# Fitting a nanobody to a TlpA family disulfide reductase

The starting design is a nanobody that sets all three of its binding loops, the CDRs, against a TlpA family protein disulfide reductase from Carboxylicivirga.

Target: MLAQEVENITISQLKERVAAGADTLYVINFWATWCHPCVEELPIFESDEVQQLGSNLKVLLVSLDFKSQKEKQLLPFLSKRQIKPEVVLLDERNPNEWIDKIDATWSGAIPATVVYHQKKKAFHEGEMDVPSLLELISNVQ

Starting nanobody: QVQLVESGGGLVQAGGSLRLSCAASGSVGEIILWGWYRQAPGKQRELVAAINSLGATDYADSVKGRFTLSRDNAKNTVYLQMNSLKPEDTAVYYCNVITYGSYWGQGTQVTVSS

Predicted structure:
């Protein structure tokens, strides 16, 4: 019902999950509760246009909230906003060790979105709307 | 479009204190996250301390209890108060802000002699 159990996840574990997903279209968004433009864009991932892409779609919201603030900040935020897509908390301390694992062009700024489908990847740094998200997804189909 | 100016570095004896400042100017907008990173010779850059737009802070384990990060929103400035300094704290310290992009300062050297 509610995402009260937010898993802590490393980038390696995230990539393992994507690799195990075979035909799943992964839409992975990096965000934080303290990031105003990230929060403003969250509804696009639940939009009718995106959800109509089918049952092989997996949206994953990867939070960069501090691990120490999970219970005080992240979990209450998710409950109050009734966030439906799966949320995980990134368990990485050193940005230089993981940002490049997502995309070599990424500066580390959020929001940022990566989509994976089979062996294809597309990445976008910055805020998006529904048309631009659909275009990003089209690059991996 | 955002310039960061770090100051406050220098040479200090072990056990001493330094206060680093980082002032943001230009098209600053809403700063989402301030961070201090450091890089010692031959090592990877590591996060030292961060403060988000809600005022919550996070610290590397190696500096907890010795370093304090604070911000002055009116001046678009953050401060890193570094107490009980150790030779292991010797590094170039970089300020980072996330706003409409990620911006870095040029770095300030901190050297702690034994």
């Amino acid at each position: 019902m509610l995402a009260q159990e937010v898993e802590n996840i490393t980038i390696s574990q995230l990539k393992e999950r994507v690799a195990a997903g075979a035909d799943t279209l992964y839409v992975i968004n990096f965000w934080a509760t303290w990031c105003h433009p990230c929060v403003e864009e969250l509804p696009i991932f639940e939009s009718d246009e995106v959800q109509q892409l089918g049952s092989n779609l997996k949206v994953l919201l990867v939070s960069l909230d501090f691990k120490s603030q999970k219970e005080k900040q992240l979990l209450p935020f998710l409950s109050k906003r009734q966030i439906k897509p799966e949320v995980v908390l990134l368990d990485e301390r050193n940005p230089n060790e993981w940002i490049d694992k997502i995309d070599a062009t990424w500066s580390g700024a959020i929001p940022a979105t990566v989509v994976y489908h089979q062996k294809k990847k597309a990445f976008h740094e910055g805020e998006m709307d529904v048309p631009s998200l659909l275009e990003l997804i089209s690059n991996v189909q | 479009q955002v310039q960061l100016v770090e100051s406050g570095g220098g040479l200090v004896q072990a056990g001493g204190s330094l206060r680093l400042s980082c002032a943001a100017s230009g098209s600053v907008g809403e700063i989402i996250l301030w961070g201090w990173y450091r890089q010692a010779p031959g090592k990877q850059r590591e996060l030292v301390a961060a403060i988000n737009s809600l005022g919550a802070t996070d610290y590397a384990d190696s500096v907890k209890g010795r370093f304090t990060l604070s911000r002055d929103n009116a001046k678009n400035t953050v401060y890193l108060q570094m107490n009980s300094l150790k030779p292991e704290d010797t590094a170039v310290y970089y300020c980072n802000v996330i706003t409409y992009g990620s911006y870095w300062g040029q770095g300030t050297q901190v050297t702690v002699s034994s």

Numbering is sequential along each chain and follows no antibody scheme. CDR1 and CDR2 gather around the target's loop residues Trp34 and Phe66, CDR3 meets target Ser107 and Ala109, and the nanobody's framework Tyr37 rests on target Pro95.

All structures and outcomes here are computational predictions, not measurements. Each round mutates the current lead, the best design so far.

## Round 1

Problem: Binder Ile32 lies against target Trp34 and Cys35, and binder Asp58 against target Phe66. What does I32T/D58S do?

Solution: Predicted affinity decreases, and the starting design stays. No reliable pose emerges, but the smaller side chains may cover these hydrophobic residues less well.

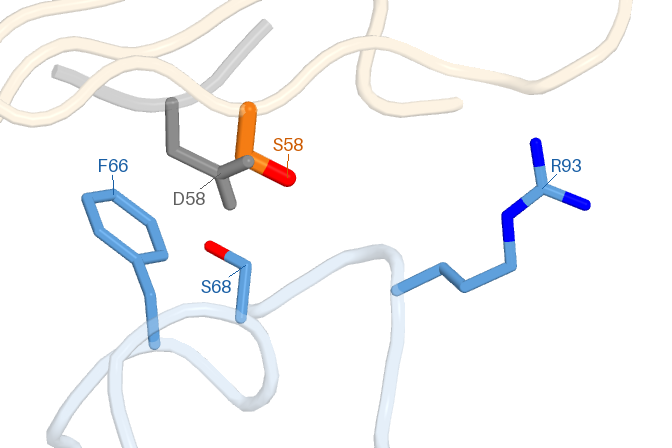
D58S is shown near target Phe66, Ser68 and Arg93, with the old side chain gray, the new one orange and target residues blue. Throughout, dashed lines are the polar contacts of just the one model drawn; the text follows the consensus of the predictions, so the two can differ.

## Round 2

Problem: D58P/I98R replaces the binder's contacts with target Phe66 and Ala109, respectively. How does it fare?

Solution: It scores far below the current lead. Its placement is uncertain; proline may distort the backbone, or arginine may bring charge into a nonpolar spot.

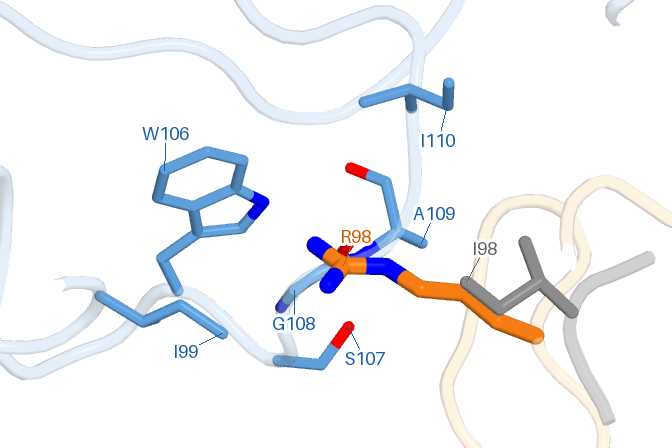
I98R is overlaid on the earlier design's pose, near target Trp106, Ser107 and Ala109.

## Round 3

Problem: Binder Glu30 grazes target His36, while binder Asn52 sits against target Trp34. What follows from E30Q/N52I?

Solution: The pair is predicted to be very harmful and yields no dependable pose. Branched isoleucine perhaps fits poorly beside the tryptophan.

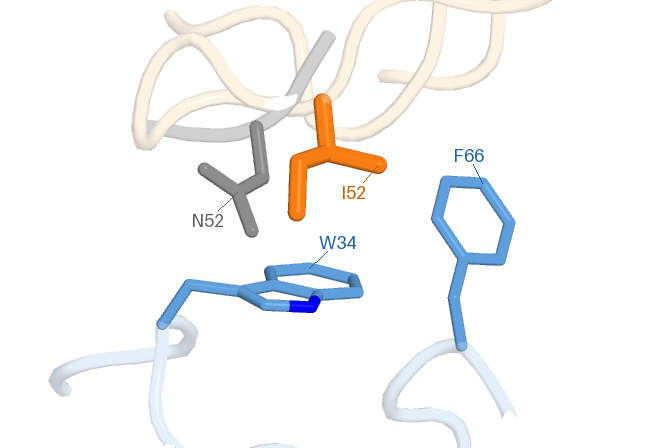
N52I appears with target Trp34 and Phe66.

## Round 4

Problem: The binder's Leu33 touches target Trp34 and Phe66, its Asn52 touches Trp34, and its Ala56 meets target Gln69. What about L33Y/N52L/A56V?

Solution: Predicted affinity decreases sharply. The added bulk could crowd the target's aromatic rings, though no trustworthy structure confirms this.

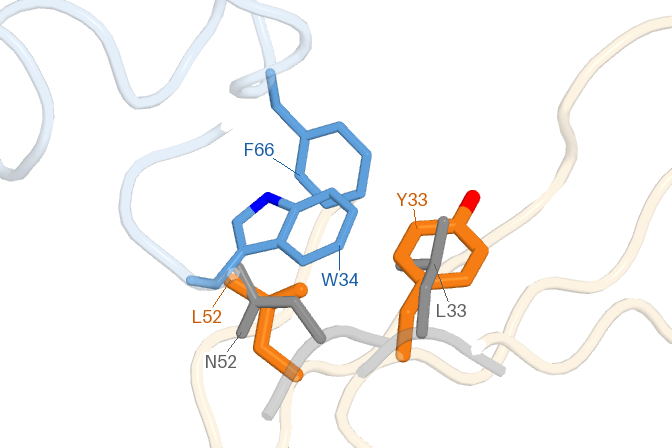
L33Y/N52L is drawn beside target Trp34 and Phe66.

## Round 5

Problem: Binder Leu54 leans on target Trp34, and binder Gly101 just reaches target Ala109. Where does L54I/G101K rank?

Solution: It scores below the current lead. The new contacts are unclear; either altered branching or the long, charged lysine might be responsible.

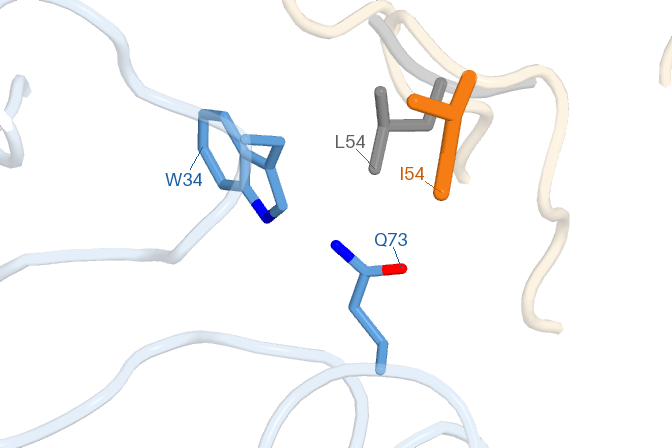
L54I is shown with target Trp34 and Gln73.

## Round 6

Problem: The binder's Ile32 meets target Trp34 and Cys35, its Thr57 skims target Phe66, and its Ser102 touches target Ser107. What does I32Y/T57L/S102N do?

Solution: Predicted affinity increases greatly, making this the current lead. Tyr32 contacts target Trp34 and Pro37, while Leu57 remains peripheral. Asn102 hydrogen-bonds to the target's Ser107 backbone and lies along Ser107, Gly108 and Ala109. Binder Gln44 also reaches target Glu97. Broader coverage may explain the gain, but no single mutation can claim it.

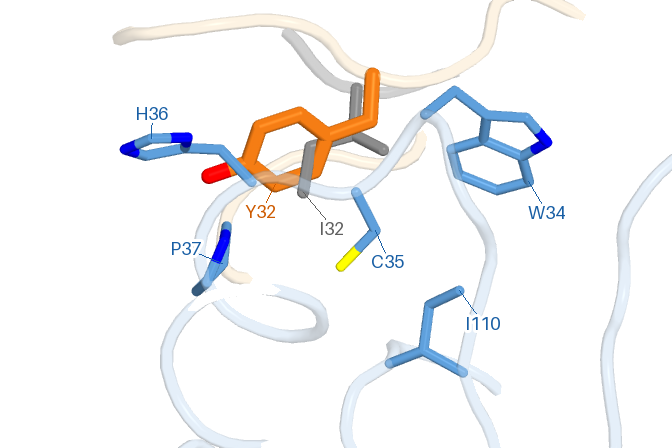
I32Y appears among target Trp34, Cys35, His36 and Pro37.

## Round 7

Problem: Binder Ser53 hydrogen-bonds to the target's Trp34 backbone, and binder Leu54 contacts target Trp34 and Gln73. How does S53F/L54K compare?

Solution: It scores far below the current lead, with no clear pose. Phenylalanine lacks serine's hydrogen-bonding hydroxyl and lysine adds charge to a hydrophobic contact, so either could be costly.

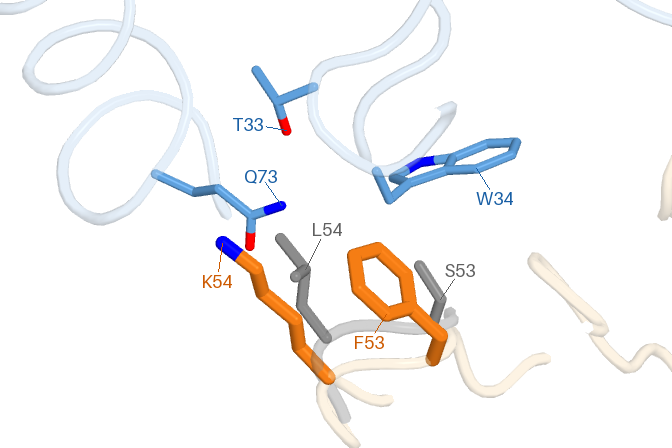
S53F/L54K is drawn with target Thr33, Trp34 and Gln73.

## Round 8

Problem: Binder Asp58 touches target Phe66, and binder Asn102 bonds to the target's Ser107 backbone. What happens with D58E/N102I?

Solution: This is predicted to be very harmful. The geometry is unresolved, but isoleucine's side chain cannot hydrogen-bond, and the longer glutamate may fit less well.

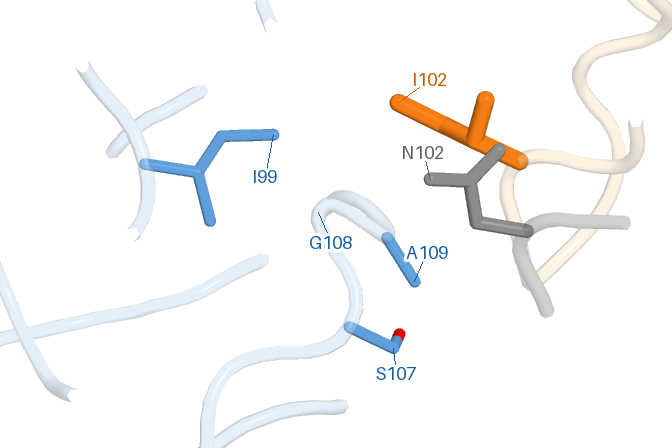
N102I is shown near target Ile99, Ser107, Gly108 and Ala109.

## Round 9

Problem: Binder Glu30 and Gly101 only brush target His36 and Ala109, respectively. What is the effect of E30Y/G101V?

Solution: Predicted affinity decreases steeply, and the nanobody cannot be placed reliably. Such faint contacts do not explain the loss; CDR3 may need glycine's flexibility.

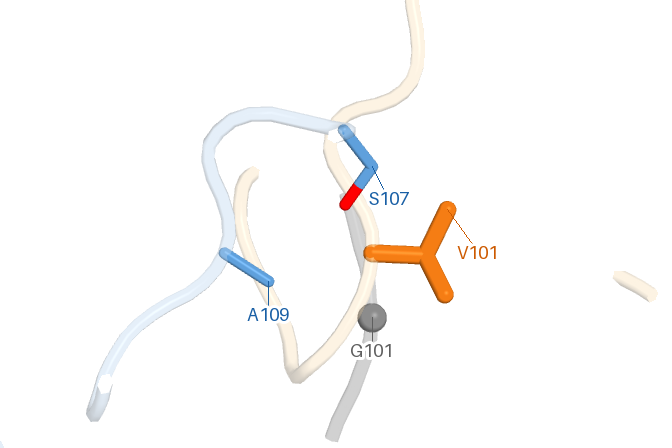
G101V appears beside target Ser107 and Ala109.

## Round 10

Problem: Binder Tyr32 rests on target Trp34 and Pro37, and binder Asn102 bonds to the target's Ser107 backbone. How does Y32L/N102S fare?

Solution: It scores above the current lead and replaces it. Leu32 contacts target Trp34 and Cys35, and binder Glu30 gains a hydrogen bond to target His36. Ser102 keeps asparagine's backbone bond and loop contacts, suggesting that these never required asparagine. Leucine may suit its hydrophobic neighbours better, although its effect is not isolated.

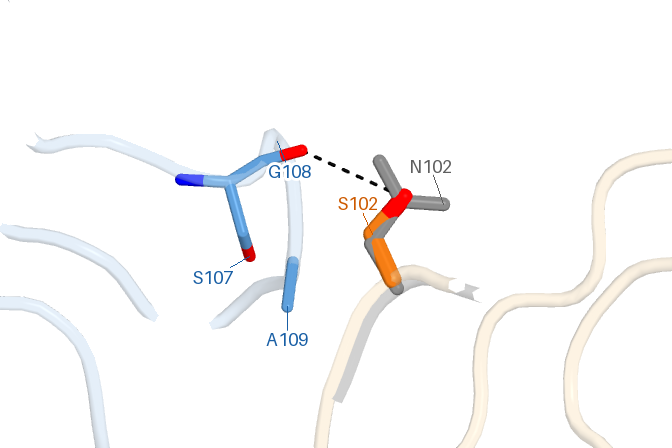
N102S is drawn with target Ser107, Gly108 and Ala109.

## Round 11

Problem: Binder Tyr100 grazes target Ala109, while binder Ser102 bonds to the target's Ser107 backbone. What comes of Y100N/S102Y?

Solution: The pair is predicted to be helpful and is carried forward. Asn100 stays marginal. Tyr102 gives up the backbone bond but still covers the loop and reaches target Ile99. Binder Asp58 gains a hydrogen bond to target Ser68, while binder Glu30 loses its bond to His36. The ring's wider packing plausibly outweighs the losses.

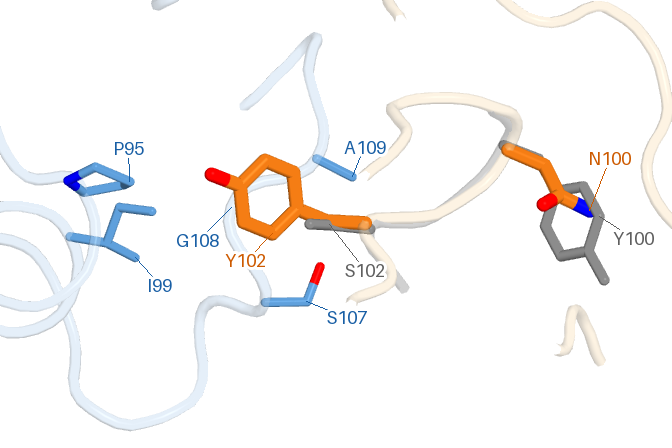
Y100N/S102Y is shown with target Pro95, Ile99, Ser107 and Ala109.

## Round 12

Problem: Binder Asp58 touches target Phe66 and bonds to Ser68; binder Tyr102 spans target Ile99 and Ser107 through Ala109. What does D58E/Y102Q do?

Solution: Predicted affinity decreases greatly. Glu58 preserves aspartate's contacts. Gln102 restores the bond to the target's Ser107 backbone but packs only against Gly108, which suggests that a hydrogen bond cannot replace the ring's coverage.

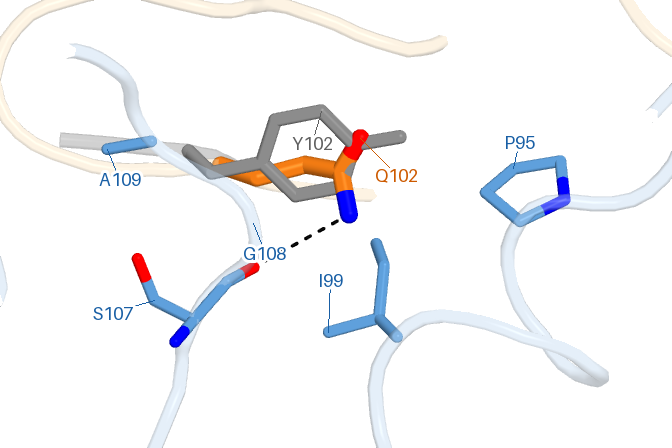
Y102Q appears near target Ile99, Ser107, Gly108 and Ala109.

## Round 13

Problem: The binder's Glu30 skims target His36, its Leu32 meets target Trp34 and Cys35, and its Leu54 meets target Trp34 and Gln73. Where does E30H/L32H/L54T land?

Solution: It scores far below the current lead. No convincing pose results, but making both leucines more polar probably weakens the packing around Trp34.

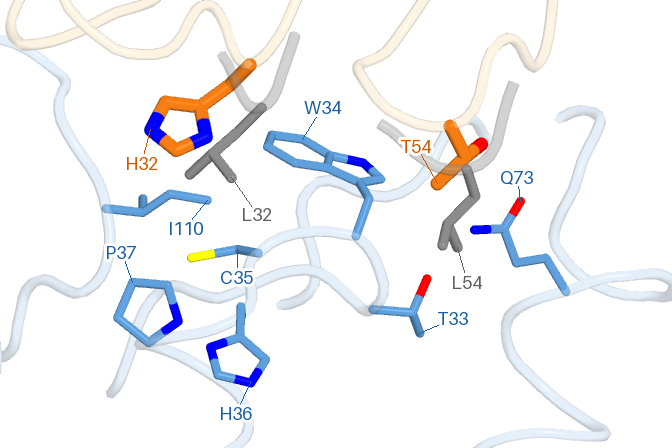
L32H/L54T is drawn with target Trp34, Cys35 and Gln73.

## Round 14

Problem: Binder Ala50 contacts target Phe66, and binder Leu57 brushes target Phe66, Ser68 and Gln69. What follows from A50L/L57F?

Solution: Predicted affinity increases, and this becomes the current lead. Leu50 keeps the Phe66 contact, Phe57 remains peripheral, and binder Asp58 loses its bond to target Ser68. The contacts alone do not explain the gain; leucine may fill the space beside Phe66 more fully.

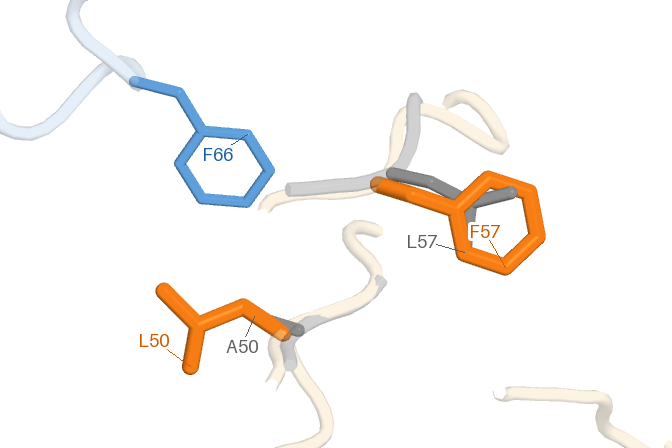
A50L/L57F is shown beside target Phe66.

## Round 15

Problem: Binder Asn52 touches target Trp34 and Phe66, and binder Ala56 touches target Phe66 and Gln69. How does N52M/A56F compare?

Solution: The pair is predicted to be very harmful and is dropped. Without a reliable pose, crowding around Phe66 is only a plausible explanation.

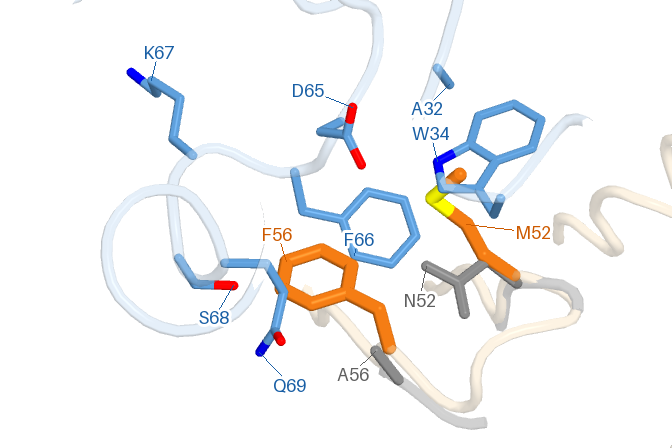
N52M/A56F is overlaid on the earlier design's pose, near target Trp34, Phe66 and Gln69.

## What the target wants

The best design comes from round 14. It carries I32L/A50L/T57F/Y100N/S102Y and scores far above the start, with a confidently predicted interface.

Final nanobody: QVQLVESGGGLVQAGGSLRLSCAASGSVGEILLWGWYRQAPGKQRELVALINSLGAFDYADSVKGRFTLSRDNAKNTVYLQMNSLKPEDTAVYYCNVITNGYYWGQGTQVTVSS

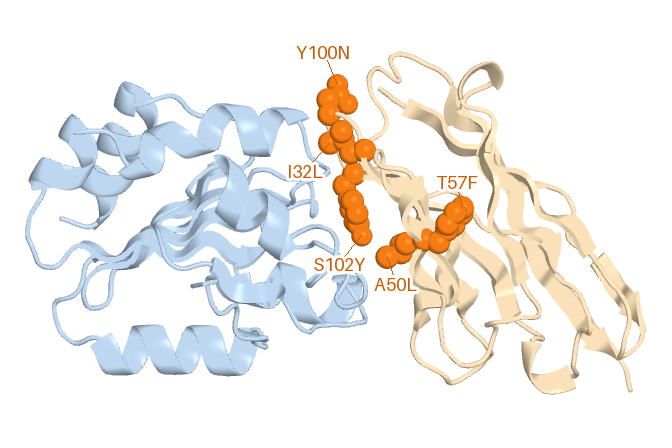
The final complex shows the target in pale blue and the binder in pale orange, with side chains that differ from the start as orange spheres.

The predictions favor hydrophobic packing around target Trp34 and Phe66, supplied by binder leucines 32, 33, 50 and 54, with binder Ser53 bonding to the Trp34 backbone. They also favor tyrosine at binder position 102, spanning target Ile99 and Ser107 through Ala109. In the nanobody's framework, Tyr37 and Trp104 rest on target Pro95, and Gln44 hydrogen-bonds to target Glu97.

Because mutations always come in groups, the warnings about individual binder positions are tentative. Every variant replacing Asn52, Leu54, Ala56, Asp58, Glu30 or Gly101 scores lower. The predictions favor keeping these residues and avoiding threonine or histidine at 32, bulk at 53 and arginine at 98. Above all, a hydrophobic target patch does not welcome larger hydrophobic side chains everywhere: beside Phe66, the predictions accept leucine at binder position 50 but favor compact residues at 52 and 56.